# Side-chain swaps in a minibinder against a bacterial deaminase domain

The target was a bacterial CMP/dCMP-type deaminase domain-containing protein.

Target sequence: MKKAIEEAKNSASLDQYALGAVVVNSNGEIIAVEHTTLHENNDPTCHAEVNAIRSACLKNESRYLPGCWLYTTLEPCPMCTGTAIWAKMEGIVFGASKEDAQNFAKTLQDHKFTWRQIDISSKDIIEKGDPKVELIEKFMQSECRELFNFAKTKSK

Starting binder sequence: MSVEEIAERLEAIVEKINRGEELTDEDIEFLEYLKKEPGKNLKDNRRVRRALPIALFDLAERRQ

A model of the two together, with the target as the first chain:
């Protein structure tokens, strides 16, 4: 998780969402480290998680990531959760919840960034998916919630 | 050591990591042992499958 948090901070320094993701194999080795690139690529699908899964699949020369775990600083949206299922990943670990993002959005004076456009939990998507990807919620949640302040600081 | 005892110890290690606490030399030695001996019974236990990857990734991050 620390590496994903570091990447989220790097993303904020590039005037992007303070969100990071890491794909890790069964031995704890990093395969991919990515951040959100929506503005950079003019592509609404370039979430940190999708970028990380794509990069890991390219590196492994496979569309599947068996035994691999996705670490992400924010609860993945339905697209990103679905991508992990399609890649047949072992599990997902997320830090901040969708509720954390929604609560942060209520405090904004600046609406530069859109938060949680689809209000569906990672758990709900996983329960409908095959394979049943393991889900670990709110891991290092306090540290991951602090990343929202990086976006707020950059907006000022 | 039973699978249940391994799971309990792994969960305690994950809780330390979650709180930002340092791992002891005993914790590190335990994780290195588990990394070398991937027993089949360990992968059948859901508590172990959920906790071991987090602990191993934290161990790997300490070397970077």
């Amino acid at each position: 998780m620390k590496k994903a948090i570091e990447e989220a901070k790097n993303s904020a320094s590039l005037d992007q969402y303070a969100l990071g993701a890491v794909v890790v194999n069964s031995n704890g080795e990093i395969i991919a480290v990515e951040h959100t690139t929506l503005h950079e690529n003019n592509d609404p699908t370039c979430h940190a998680e999708v970028n990380a899964i794509r990069s890991a699949c390219l590196k492994n020369e496979s569309r599947y990531l068996p035994g691999c775990w996705l670490y992400t600083t924010l609860e993945p949206c339905p697209m990103c959760t679905g991508t992990a299922i399609w890649a047949k990943m072992e599990g997902i670990v997320f830090g901040a919840s969708k509720e954390d993002a929604q609560n942060f959005a209520k405090t904004l004076q600046d609406h530069k960034f859109t938060w949680r456009q689809i209000d569906i939990s990672s758990k709900d998507i996983i329960e409908k998916g095959d394979p049943k990807v393991e889900l670990i919620e709110k891991f290092m949640q306090s540290e991951c919630r602090e990343l929202f302040n990086f976006a707020k600081t950059k907006s000022k | 050591m039973s699978v249940e005892e391994i799971a309990e110890r792994l969960e305690a290690i994950v809780e330390k990591i979650n709180r930002g606490e340092e791992l002891t030399d005993e914790d590190i030695e335990f994780l290195e042992y588990l990394k070398k001996e991937p027993g089949k019974n360990l992968k059948d236990n859901r508590r172990v499958r959920r906790a071991l990857p987090i602990a191993l990734f934290d161990l790997a991050e300490r070397r970077q």

All structures and outcomes described here were predicted by computer, and none was measured in an experiment.

## D58Q

Swapping D58 for glutamine in the binder's third helix weakened the modelled interaction. The aspartate had formed a salt bridge with target K2, whereas the neutral glutamine only grazed that lysine. Losing the charge pair probably explained the drop, even though binder R62 also ceased to sit near the like charge of K2. The starting design remained the running best.

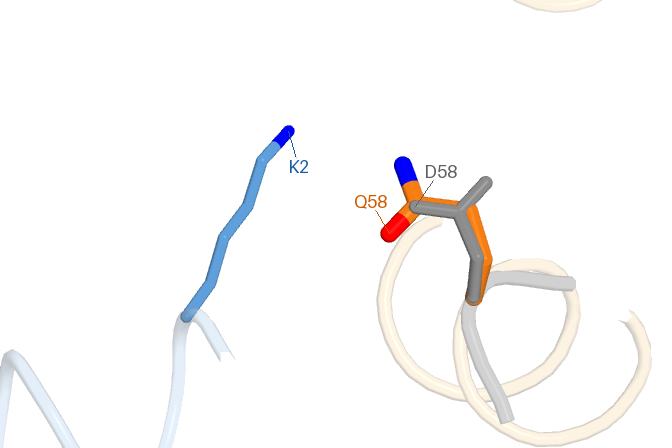
D58Q beside target K2, with the old side chain in gray, the new one in orange and target residues in blue. Here and below, any dashes link polar atoms that lie close in one sampled model; the text follows the consensus of the predictions, so the two can differ.

## F57L

With F57L, also in helix 3, the modelled interaction was about as strong as before, and the swap was not kept. The phenylalanine had rested against target V24, G28, I30 and Y71. Leucine reached all of these except G28, which suggested that a smaller hydrophobic side chain could do most of the ring's work.

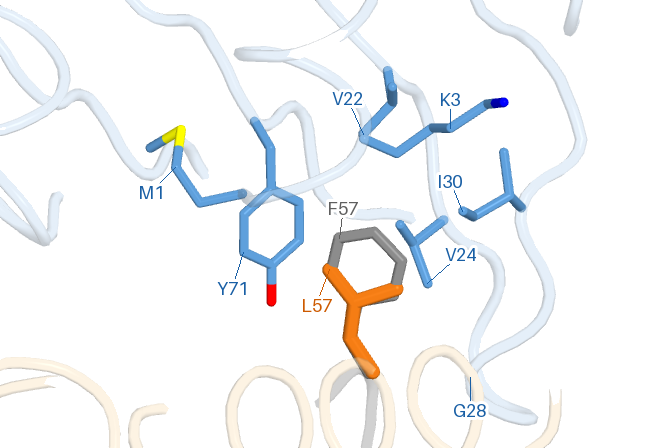
F57L among target residues including V24, G28, I30 and Y71.

## E61R

The E61R mutant had a weaker modelled interaction and was set aside. Near the end of helix 3, the glutamate had lain against target K2 and hydrogen-bonded to the backbone of K2 and K3. Arginine still touched K2, but it lost the hydrogen bonds and put a positive charge beside the lysine. Either change could have contributed.

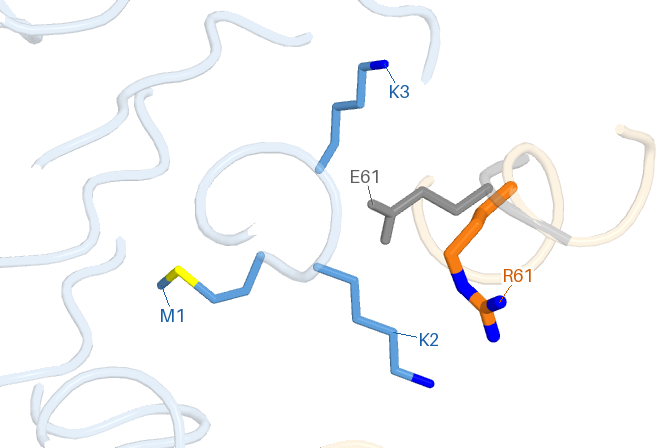
E61R with target M1, K2 and K3.

## I17A

In helix 1, I17A made the modelled interaction stronger, and this mutant became the running best. Both isoleucine and alanine touched target F139, so the contacts did not explain the gain. A smaller side chain may have let the helix settle more comfortably against the aromatic ring.

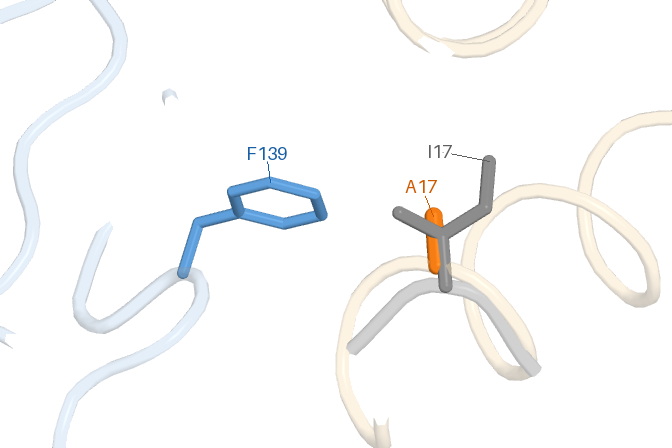
I17A next to target F139.

## E37H

Adding E37H to the I17A design left the modelled interaction essentially unchanged, and it was not carried forward. Neither residue at this loop position made lasting contact with the target. Binder F57 lost its contact with target G28, at no apparent cost.

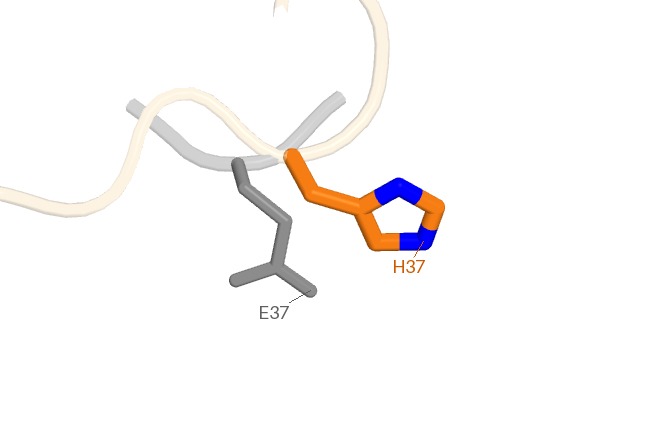
E37H, with no target residue near enough to be drawn.

## R46M

The modelled interaction weakened when R46 in helix 3 became methionine, so the arginine stayed. It had leaned against target E134 and formed a salt bridge with it. Methionine, long but uncharged, made only glancing contact, which pointed to the lost salt bridge as a likely cause.

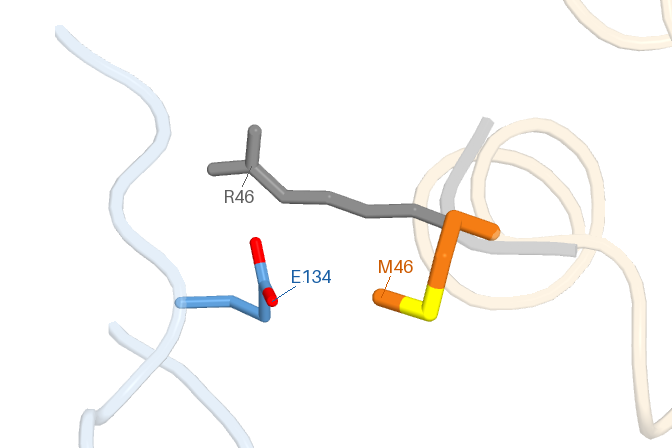
R46M beside target E134.

## P53Y

Replacing P53 in helix 3 with tyrosine gave a weaker modelled interaction, and the swap was dropped. Proline had sat against target W69, while tyrosine touched S26 and E90 as well. Elsewhere, binder R50 gained contact with target W69, and binder F57 lost target G28. The wider reach did not pay off, perhaps because the bulky ring disturbed the seating of the helix.

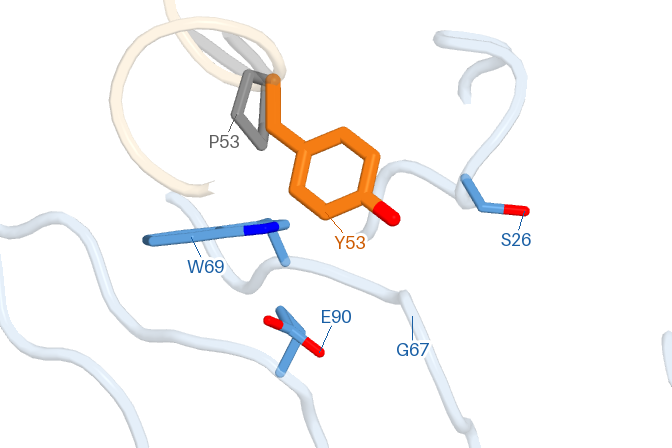
P53Y with target S26, G67, W69 and E90.

## E61I

E61I made the modelled interaction much weaker and was discarded. In the running best, this helix 3 glutamate touched target K2 and hydrogen-bonded to the backbone of M1, K2 and K3. Isoleucine, whose side chain cannot form hydrogen bonds, held no persistent contact at all. Together with E61R, this suggested that the start of the target chain favored a carboxylate able to accept bonds from its backbone NH groups.

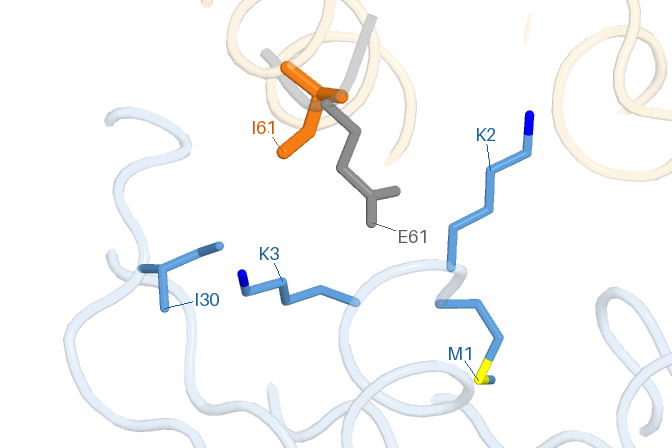
E61I with target M1, K2, K3 and I30.

## K43R

The loop swap K43R made no appreciable difference to the modelled interaction, and the running best stood. Lysine had no stable partner on the target, and arginine merely brushed target S26 and N27. Keeping the charge and adding so light a touch apparently changed little.

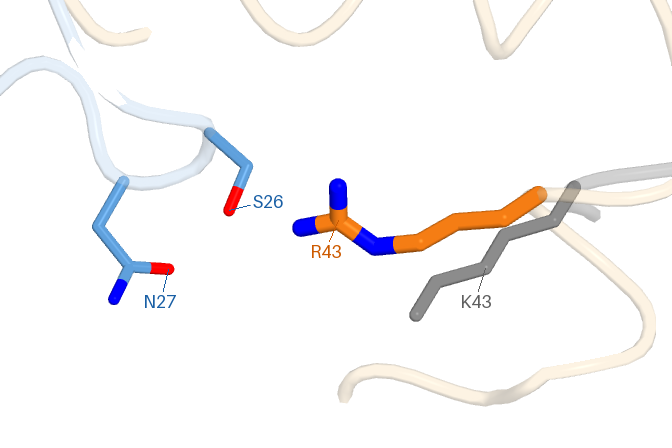
K43R near target S26 and N27.

## I54F

A much weaker modelled interaction followed from I54F in helix 3, so isoleucine was retained. It had nestled against the hydrophobic target residues V93, I136 and F139. Phenylalanine kept those partners and added Y71, but helix 1 lost ground: binder A17 no longer touched target F139, and binder N18 lost its hydrogen bond to the backbone of target M140. The larger ring may have wedged that helix away from the target.

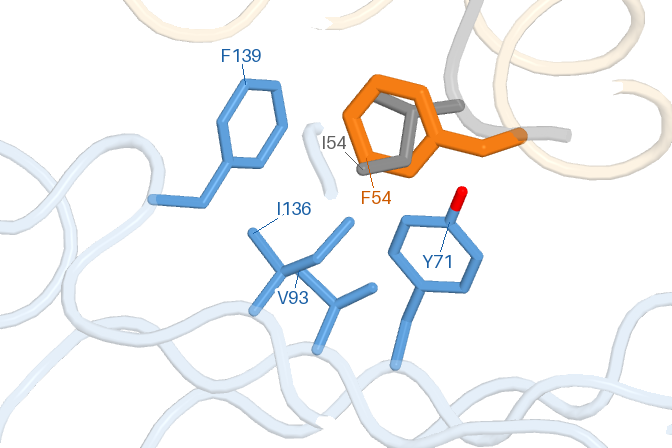
I54F among target Y71, V93, I136 and F139.

## R50N

R50N weakened the modelled interaction and was not kept. From helix 3, the arginine had lain along target E134 and I136, formed a salt bridge with E134 and hydrogen-bonded to the backbone of L135. Asparagine touched target W69 and E134 and made a hydrogen bond to the latter. That neutral bond seemed an incomplete substitute for arginine's charge and reach.

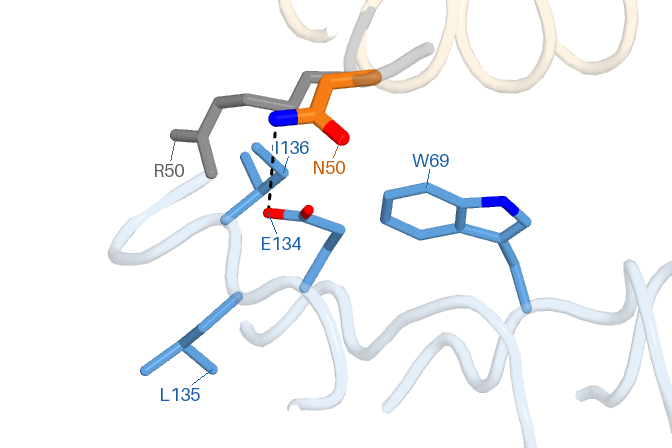
R50N with target W69, E134, L135 and I136.

## R46K

With lysine in place of R46, the modelled interaction became weaker, and the running best was unchanged. The swap preserved the positive charge, yet the salt bridge to target E134 disappeared and only a faint contact remained. Since methionine had also fallen short, this helix 3 position appeared to need arginine's longer reach or its broad guanidinium group.

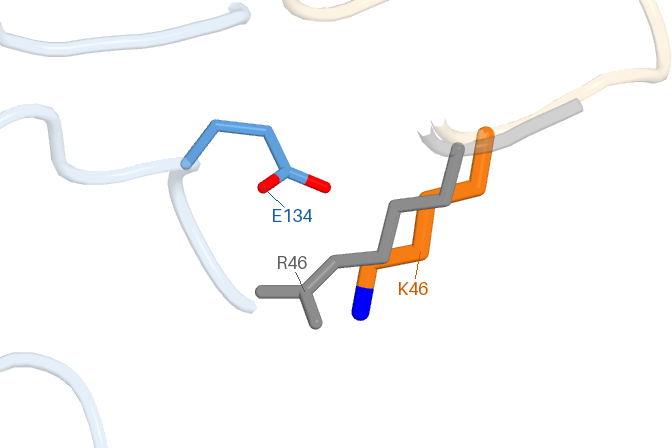
R46K beside target E134.

## I54L

The I54L mutant showed a weaker modelled interaction and was left behind. Leucine kept the contacts with target V93, I136 and F139 and added W69 and Y71, so no lost partner accounted for the result. As with phenylalanine, touching more of the target brought no benefit. Isoleucine's shape, branched close to the backbone, probably fitted this hydrophobic patch better.

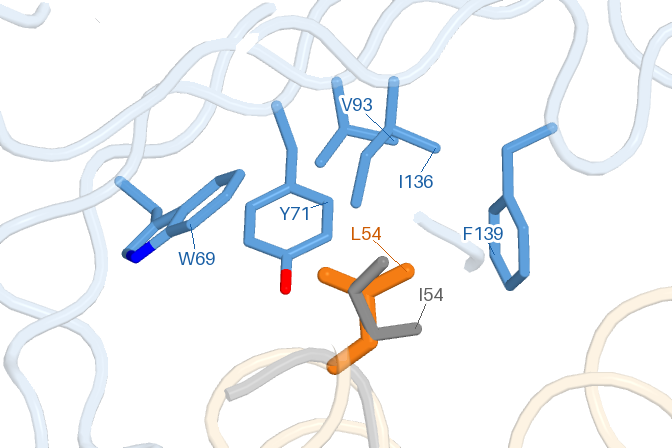
I54L among target W69, Y71, V93, I136 and F139.

## N41E

The modelled interaction held roughly steady with N41E, which was not adopted. Neither asparagine nor glutamate engaged the target consistently from this loop, so the new negative charge had no evident partner there.

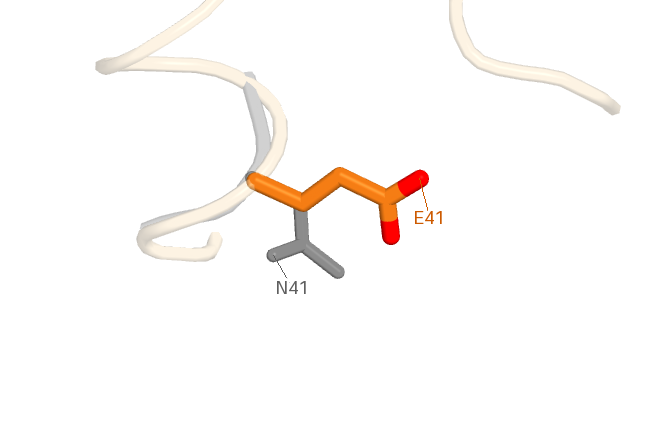
N41E, with no target residue within drawing range.

## R50L

Changing R50 to leucine weakened the modelled interaction greatly, and arginine again stayed. Leucine preserved contact with target E134 and I136 and added W69, but it lost both the E134 salt bridge and the hydrogen bond to the L135 backbone. Asparagine, which still bonded to E134, had cost less, suggesting that polar bonding mattered more here than hydrophobic contact.

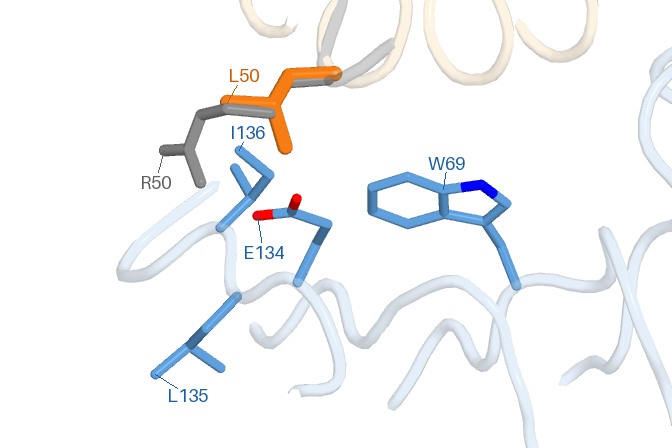
R50L with target W69, E134, L135 and I136.

## N18S

N18S in helix 1 strengthened the modelled interaction and joined I17A in the running best. Asparagine had touched target F139 and hydrogen-bonded to the backbone of M140. Serine kept the F139 contact and bonded to the M140 backbone through its own backbone. In helix 3, binder R50 and I54 gained contact with target W69, and binder P53 with target S26. The shorter side chain may have allowed both helices to sit more snugly.

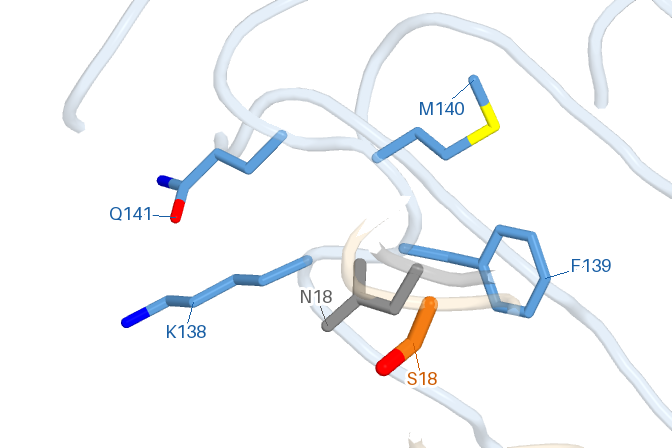
N18S with target K138, F139, M140 and Q141.

## A60R

A60R left the modelled interaction about level with that of the running best and was not carried forward. Alanine at this helix 3 position had made no lasting target contact. Arginine lay against target E29, formed a salt bridge with it and hydrogen-bonded to the backbone of target N27. These contacts did not explain the flat result, though the cost of ordering and desolvating a flexible charged side chain may have offset them.

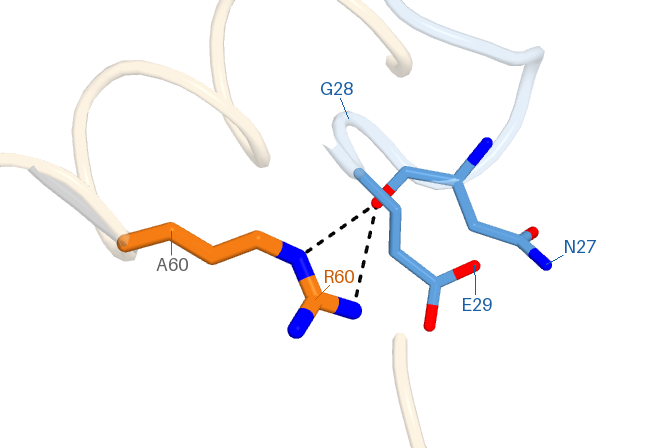
A60R near target N27, G28 and E29.

## I17A with N18S

The best design overall carried I17A and N18S, and its modelled interaction was much stronger than that of the starting binder.

Final binder sequence: MSVEEIAERLEAIVEKASRGEELTDEDIEFLEYLKKEPGKNLKDNRRVRRALPIALFDLAERRQ

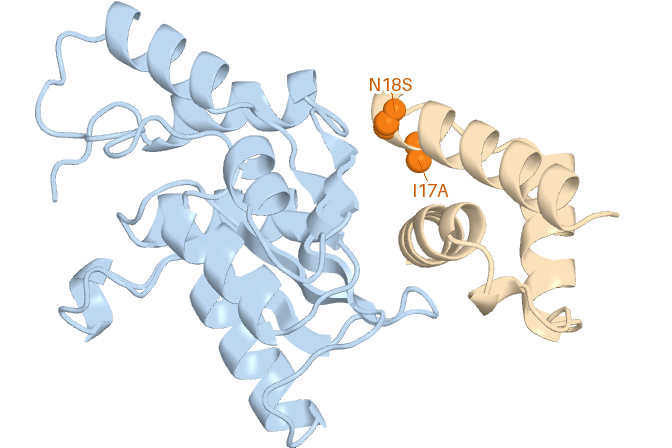
The whole final complex, with the target in pale blue, the binder in pale orange and the side chains changed by I17A and N18S as orange spheres.

The predictions favored small side chains where binder helix 1 met target F139 and M140, namely alanine at 17 and serine at 18. Helix 3 supplied the hydrophobic center, with compact P53 against target W69, I54 against W69, V93, I136 and F139, and F57 against V24, G28, I30 and Y71. Leucine was tolerated at 57, but isoleucine was preferred at 54.

Around that center, the predictions favored arginines at binder positions 46 and 50 for target E134, and glutamate at 61 for the backbone of target M1 to K3. Aspartate was preferred to glutamine at 58, although its salt bridge to target K2 was not seen in the final interface. The changes to avoid were aromatic bulk at binder positions 53 and 54, replacement of either arginine, and a positive or hydrophobic residue at 61. The swaps tried at loop positions 37, 41 and 43, and the added salt bridge at 60, offered no predicted gain.